# Fitting an antibody to the PpiC domain of PrsA 1

The site on the PpiC domain of *Lactobacillus johnsonii* foldase PrsA 1 posed a mixed chemical problem. Leucines, histidines and a tyrosine offered surfaces for packing, but lay among loops rich in threonine, serine and aspartate. An antibody Fv had to cover the nonpolar groups without depriving the polar ones of hydrogen bonds.

Target sequence: QPEVTVQHILVSKKSTAEDVIKQLQDGGDFKKLAKKYSTDTATKNDAGKLPAFDSTDSTLDSSFKTAAFKLKTGEITTTPVKTQYGYHVIKMIK

Starting Fv: VH: QVQLVQSGAEVKKPGASVKVSCKAFGYTFTKSAIHWVRQAPGQGLEWVGWIFIYYDKTRYAQKFQGRVTMTRDTSISTAYMELSRLRSDDTAVYYCARSEGMFAPEMDSWGQGTMVTVSS VL: DIQMTQSPSSVSASVGDRVTIACQASQYVSDILNWYQQRPGKAPQLLIYKASTLQSGVPSRFSGSGSGTDFTLTINSLQPEDFATYYCQQAYDLPFTFGGGTKLEIK

Predicted complex (target, then binder):
Amino acid sequence: QPEVTVQHILVSKKSTAEDVIKQLQDGGDFKKLAKKYSTDTATKNDAGKLPAFDSTDSTLDSSFKTAAFKLKTGEITTTPVKTQYGYHVIKMIK
Amino acid sequence: QVQLVQSGAEVKKPGASVKVSCKAFGYTFTKSAIHWVRQAPGQGLEWVGWIFIYYDKTRYAQKFQGRVTMTRDTSISTAYMELSRLRSDDTAVYYCARSEGMFAPEMDSWGQGTMVTVSS
Amino acid sequence: DIQMTQSPSSVSASVGDRVTIACQASQYVSDILNWYQQRPGKAPQLLIYKASTLQSGVPSRFSGSGSGTDFTLTINSLQPEDFATYYCQQAYDLPFTFGGGTKLEIK
């Protein structure tokens, strides 16, 4: 299973995630938006960058991994990804 | 049920180092982060840092950067905090605490605390 | 660092009373605000996370509210075992920071 590297922004409300997606689609800066909006304290000040993972990583929710693996390099999720922690906006780095 | 059991009290002289252990029971240790929080006698709580067990990744409060090292041994489900160049104002109870996964920072289980006394 | 200011620093109340503790962040913290109870001589215990979600096993007389910078913890029918110090804590930005605590004394 190939490893991927992604950025993400985690927020509490779906509407906030939708707003973040819209701002990204309008050319917004992922790093600035992660710092401004993300509630994932571990990554918000590192442009939302997660450690590399593959499909076997048991610490990540299956919905998160499924959404991440569908992305091509540079793509973002176009709908918020729901986990037990809230709503994620995910960008594939590779 | 989740349980965190810490090593016993320590008395140290200024300039020494201390290493406190925190053994986890009742859950999958690698799916957690372990925080370290201290409380000086009669005072409030102060966050020292955390370690994400699976990734072996740490973040420290700036005031401890350069003096603290957090590690873990997954084979025995144990986290460690080492604080060096001790001084009298490091006297405190040091707690380890668990948070579930990468995205849930709330400290939902706490160890019993380890008193570290720094005196000449 | 985000400063957390709790008020009051101490409160005396009777069994059955309603008690409200305020917590104010110096900066926006979304709803990433936790409340802990610390009984004398014991480790803190999580009461509430994400401002308003009760931790499993916490009695329903505890509730939390707020978002942004202003938060409250409410105990609706104070019980003798609620004698403790209460801390708010933001987990929105590093370093995580706690309020100064509110000591609740039962009359």

All structures and outcomes were computed, and none was measured. The prefixes H: and L: mark the antibody's heavy and light chains, each numbered sequentially, while unprefixed residues belong to the target. Each step was compared with the parent sequence, the best design up to that point.

## 1. H:G101→Y

The substitution H:G101→Y in CDR-H3 was predicted to be tolerated. Glycine had no steady contact, whereas tyrosine packed against T59. Contacts formed elsewhere too, but H:Y54 left D57 and T59, and H:Y55 lost its hydrogen bond to D57. These changes may have cancelled, and glycine stayed.

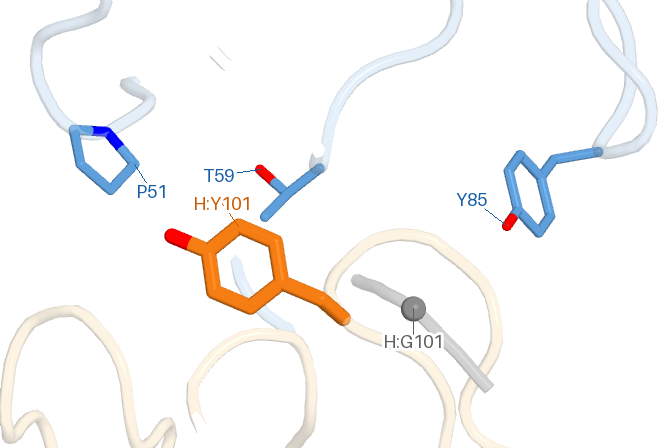
H:G101→Y, with the old residue in gray, the new in orange, and target P51, T59 and Y85 in blue. The close-ups each come from a single predicted structure, whose polar contacts are dashed; the text goes by what most predictions agree on, which may be fewer bonds.

## 2. H:F103→Y

A predicted loss followed H:F103→Y in CDR-H3. Phenylalanine sat among H8, L10, D40, L50, L60, Y85 and H88. Tyrosine lost L50 and L60, and light-chain packing on T39 lapsed. The added hydroxyl probably suited this leucine-lined pocket poorly, and was not kept.

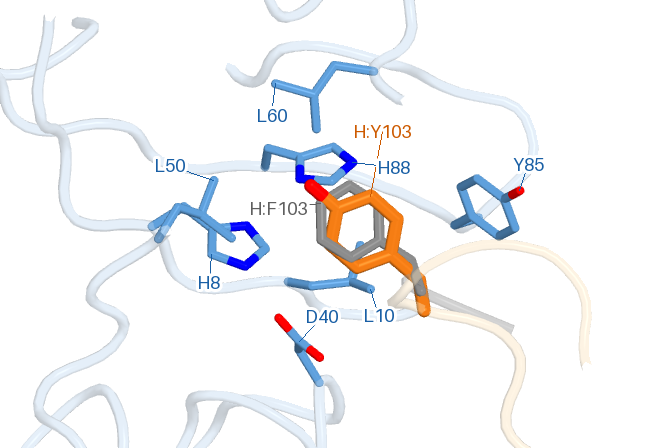
H:F103→Y among target H8, L10, D40, L50, L60, Y85 and H88.

## 3. H:Y55→R

In CDR-H2, H:Y55→R was predicted to weaken binding. Tyrosine packed against P51 and hydrogen-bonded to D57 and T59. Arginine kept P51, formed salt bridges with E3 and D57, and bonded to the A52 backbone, but lost T59, while H:K31 left S58. The salt bridges may not have repaid the cost of stripping water from their charges. Tyrosine remained.

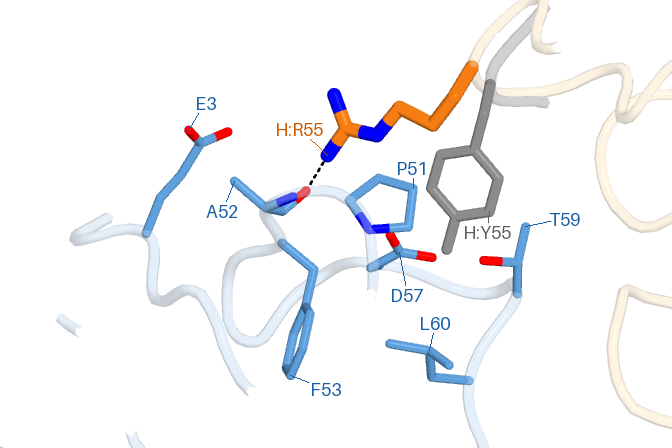
H:Y55→R with target E3, P51, A52, D57 and T59.

## 4. H:M102→R

H:M102→R in CDR-H3 brought a predicted gain and entered the parent sequence. Methionine lay against L50 and P51, whereas arginine packed against T59 and L60. Its long stem and polar tip plausibly suited this mixed surface, although H:Y55 lost its hydrogen bond to T59.

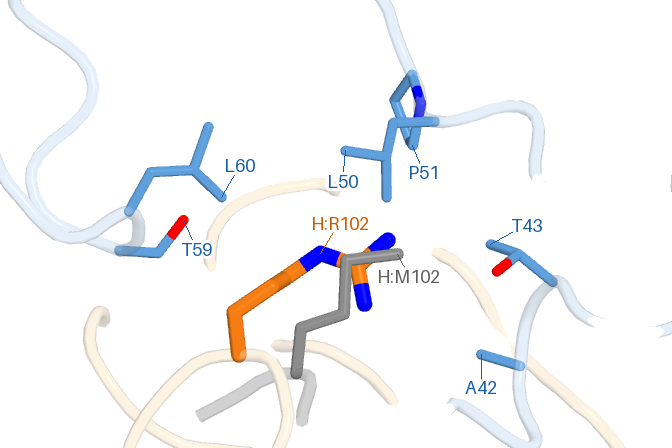
H:M102→R with target L50, P51, T59 and L60.

## 5. L:K50→T

The CDR-L2 substitution L:K50→T was predicted to be damaging and was dropped. In the parent sequence, lysine hydrogen-bonded to the Y85 backbone, whereas threonine, probably too short, found no steady partner. Hydrogen bonds from L:D31 to S12 and from L:Y92 to the K36 backbone also disappeared.

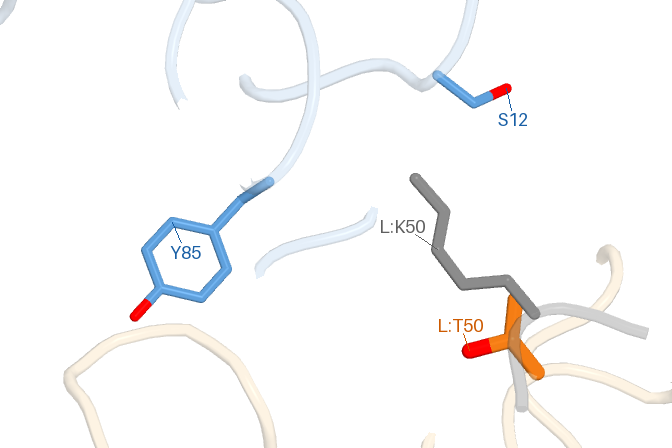
L:K50→T with target S12 and Y85.

## 6. L:K50→V

L:K50→V also gave a predicted loss, so lysine stayed. Valine made no lasting contact, and the same light-chain hydrogen bonds vanished. Since polar and nonpolar replacements fared alike, lysine's reach or charge seemed to matter.

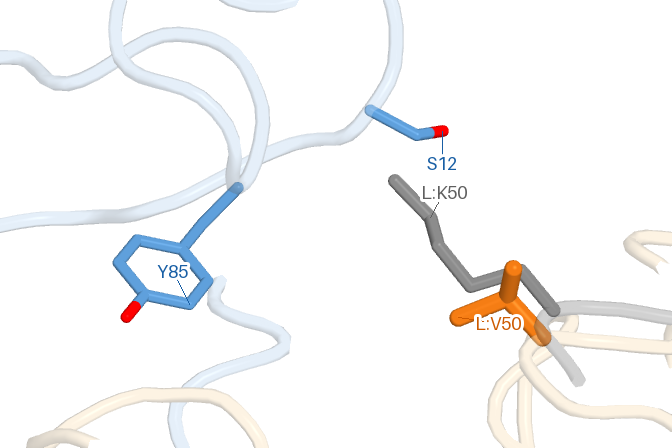
L:K50→V with target S12 and Y85.

## 7. L:F96→L

In CDR-L3, L:F96→L was predicted to be advantageous and was carried forward. Phenylalanine had packed against T41, which leucine only grazed. The contacts did not explain the gain, though a smaller side chain might have eased crowding.

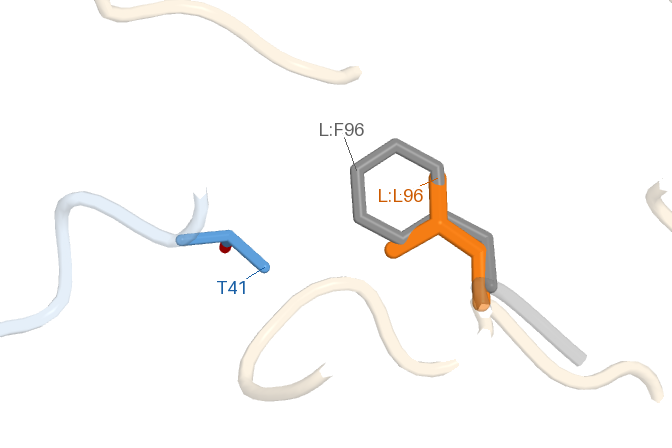
L:F96→L beside target T41.

## 8. H:F103→Y

Repeated in the updated parent sequence, H:F103→Y produced a large predicted loss and was discarded. Tyrosine again lacked phenylalanine's contacts with L50 and L60. This time L:A91 and L:L94 also released T41, and L:K50 lost its bond to Y85, suggesting that a poor fit in the pocket disturbed both chains.

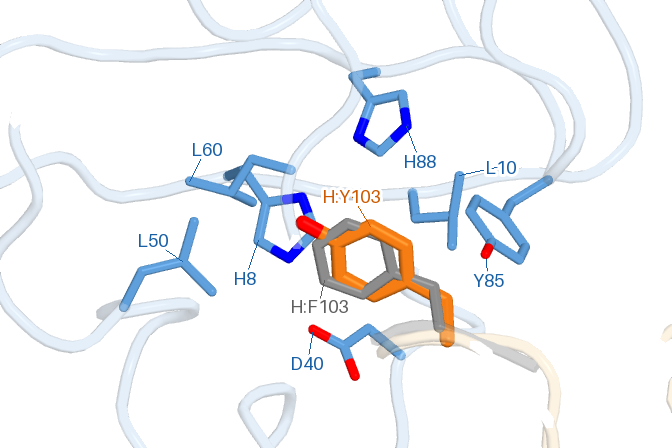
H:F103→Y among target H8, L10, D40, L50, L60, Y85 and H88.

## 9. H:R102→L

H:R102→L was predicted to weaken binding, and arginine was retained. Where arginine packed against T59 and L60, leucine merely brushed D40, A42, L50 and L60. Greater hydrophobicity apparently could not replace arginine's reach and polar tip.

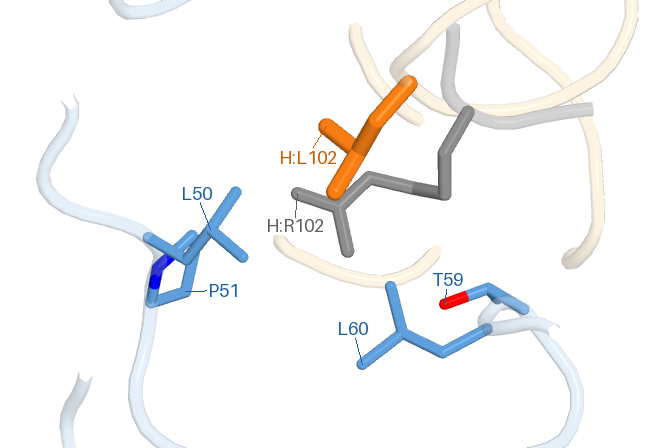
H:R102→L with target L50, P51, T59 and L60.

## 10. H:A104→I

For H:A104→I in CDR-H3, the result was a predicted loss. Alanine rested against Y85, but isoleucine held no steady contact, and the L:K50 bond to Y85 broke. Its branched bulk may have shifted the loop. New contacts, including a salt bridge from H:R102 to D57, did not compensate, and alanine stayed.

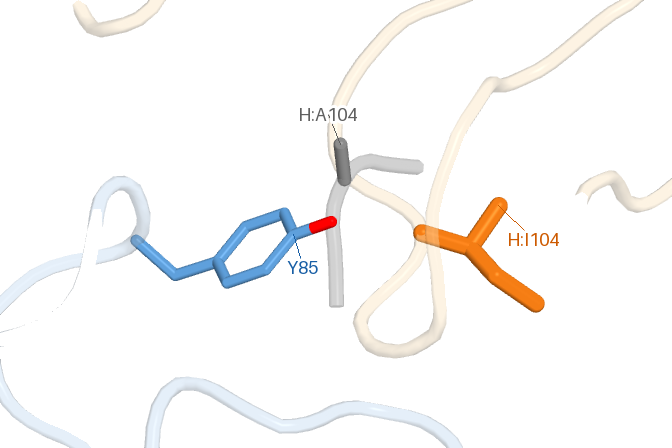
H:A104→I beside target Y85.

## 11. L:Y92→W

L:Y92→W in CDR-L3 was predicted to strengthen binding and joined the parent sequence. Tryptophan preserved tyrosine's packing against T39 and K44 and extended it to S38. The broader ring probably covered this target loop better, outweighing the loss of the hydrogen bond from L:D31 to S12.

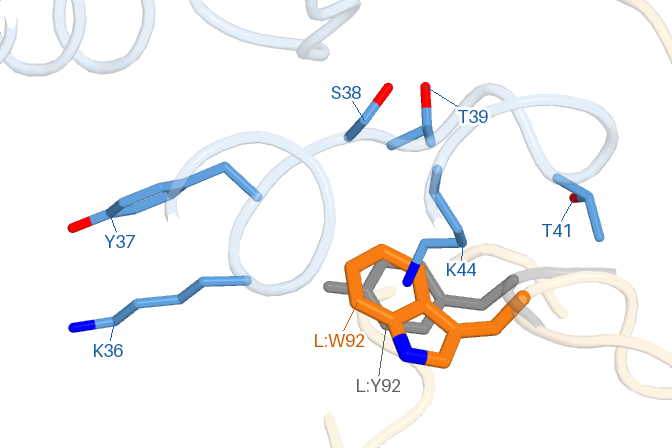
L:Y92→W with target Y37, S38, T39 and K44.

## 12. L:I32→H

The CDR-L1 substitution L:I32→H was predicted to be neutral and was not adopted. Histidine packed against T39 as isoleucine had, and added a hydrogen bond to its backbone. L:K50 also bonded to S12, and L:D93 paired with K44. These polar contacts may only have replaced comparable interactions with water.

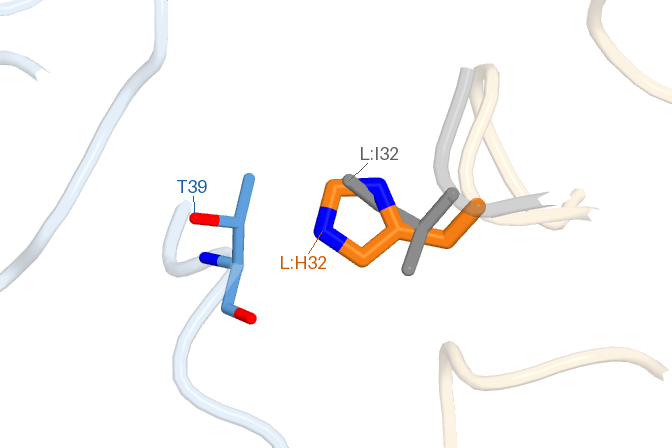
L:I32→H beside target T39.

## 13. H:R102→Q

A slight predicted loss accompanied H:R102→Q, leaving the parent sequence unchanged. Arginine now packed against T59 and bonded to Y85 through its own backbone, whereas glutamine only skimmed L50, T59, L60 and Y85. Flexible and polar but shorter, glutamine may have been a partial mimic.

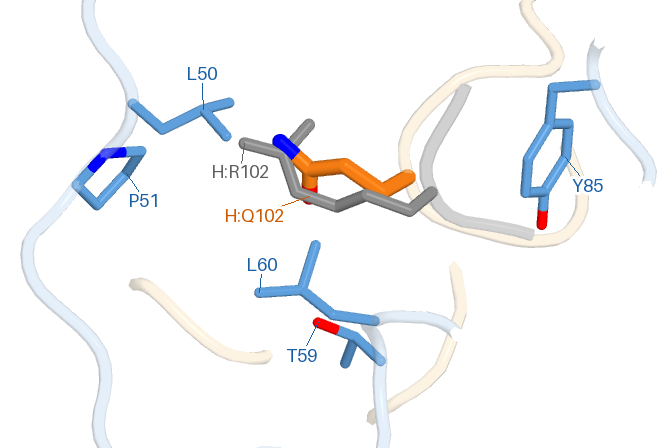
H:R102→Q with target L50, T59, L60 and Y85.

## 14. H:G101→L

H:G101→L was predicted to be damaging, and glycine remained. Leucine packed against Y85, which glycine had scarcely reached, but the neighbouring H:R102 backbone lost its hydrogen bond to that residue. This exchange seemed a likelier cause than size alone, since tyrosine had been tolerated in an earlier parent sequence.

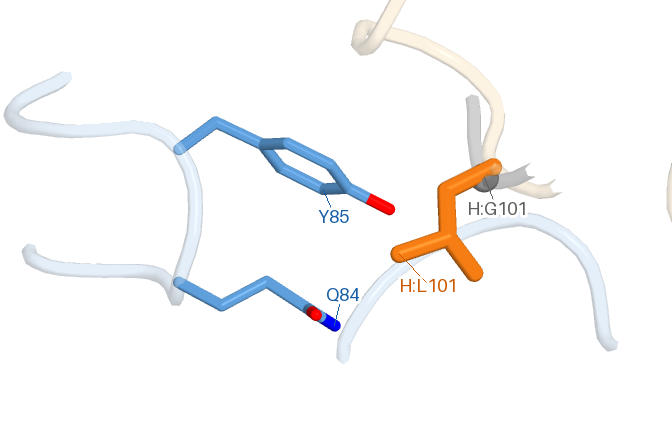
H:G101→L with target Q84 and Y85.

## 15. H:R102→S

H:R102→S gave a predicted loss and was set aside. Arginine's packing against T59 and backbone bond to Y85 gave way to faint contacts with D40 and A42. Polarity without length appeared insufficient.

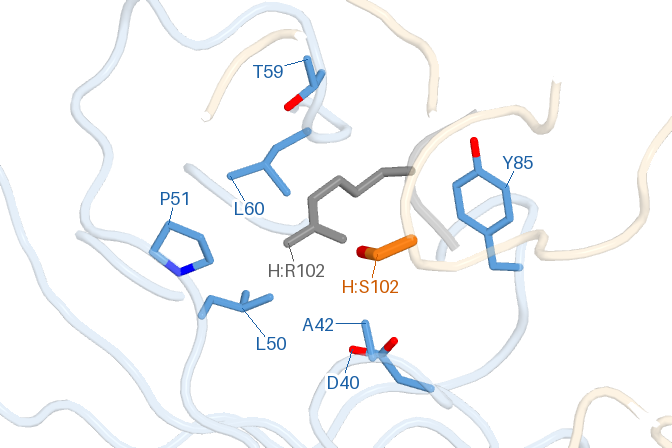
H:R102→S with target D40, A42, T59 and Y85.

## 16. H:S99→Q

At the base of CDR-H3, H:S99→Q yielded a slight predicted gain and was kept. Neither residue touched the target steadily, so the contacts offered no explanation. An indirect effect on loop shape was possible.

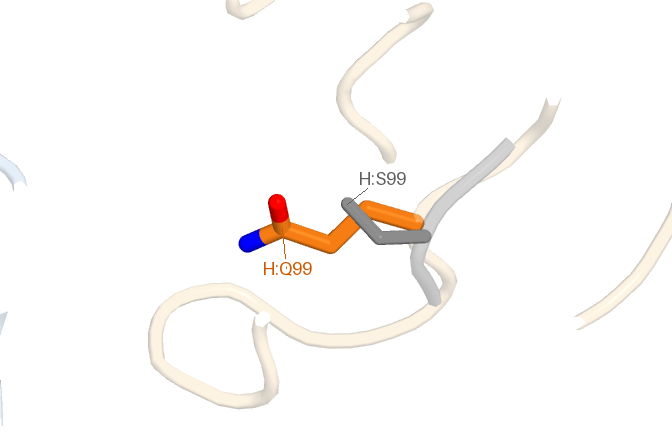
H:S99→Q, with no target residue near enough to be drawn.

## 17. H:R102→M

The reversion H:R102→M was predicted to weaken binding, so arginine stayed. Methionine still packed against T59, but lacked the L60 contact, the hydrogen bond to T59 and the backbone bond to Y85 that arginine made in this parent sequence. Contacts gained elsewhere did not compensate, suggesting that the polar tip mattered as well as length.

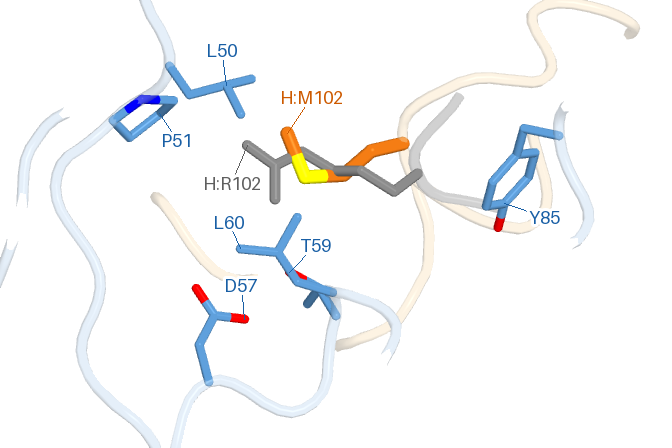
H:R102→M with target T59, L60 and Y85.

## The resulting design and the target's preferences

The best design combined H:M102→R, L:F96→L, L:Y92→W and H:S99→Q. It showed a large predicted gain over the start, with a confidently modelled interface.

Final Fv: VH: QVQLVQSGAEVKKPGASVKVSCKAFGYTFTKSAIHWVRQAPGQGLEWVGWIFIYYDKTRYAQKFQGRVTMTRDTSISTAYMELSRLRSDDTAVYYCARQEGRFAPEMDSWGQGTMVTVSS VL: DIQMTQSPSSVSASVGDRVTIACQASQYVSDILNWYQQRPGKAPQLLIYKASTLQSGVPSRFSGSGSGTDFTLTINSLQPEDFATYYCQQAWDLPLTFGGGTKLEIK

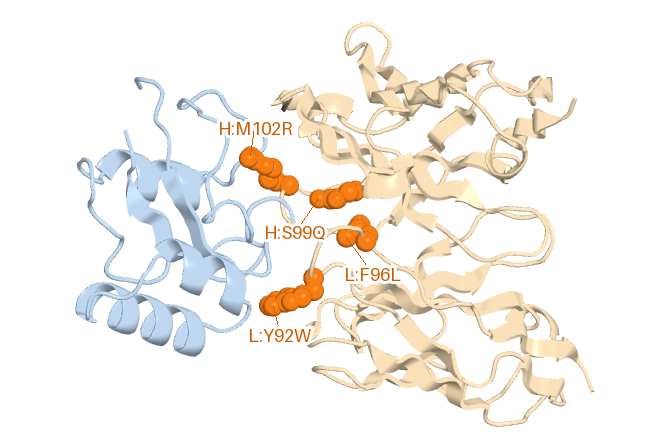
The final complex, with the target in pale blue, the binder in pale orange, and side chains that differ from the start as orange spheres.

The predictions favored an interface centred on CDR-H3: phenylalanine at H:103 in the leucine- and histidine-lined pocket, a long, polar-tipped arginine at H:102 along T59 and L60, and a small alanine at H:104 against Y85. Around this core, they favored tyrosine at H:55 beside P51 and D57, and a broad tryptophan at L:92 across Y37, S38, T39 and K44. Lysine at L:50, leucine at L:96 and, slightly, glutamine at H:99 were also preferred, although none held a steady target contact in the final model.

The predictions disfavored a hydroxyl on the H:103 ring above all. They also argued against shorter or nonpolar residues at H:102, leucine at H:101, isoleucine at H:104, arginine at H:55 and short branched residues at L:50. Extra hydrogen bonds or salt bridges did not by themselves ensure a predicted gain.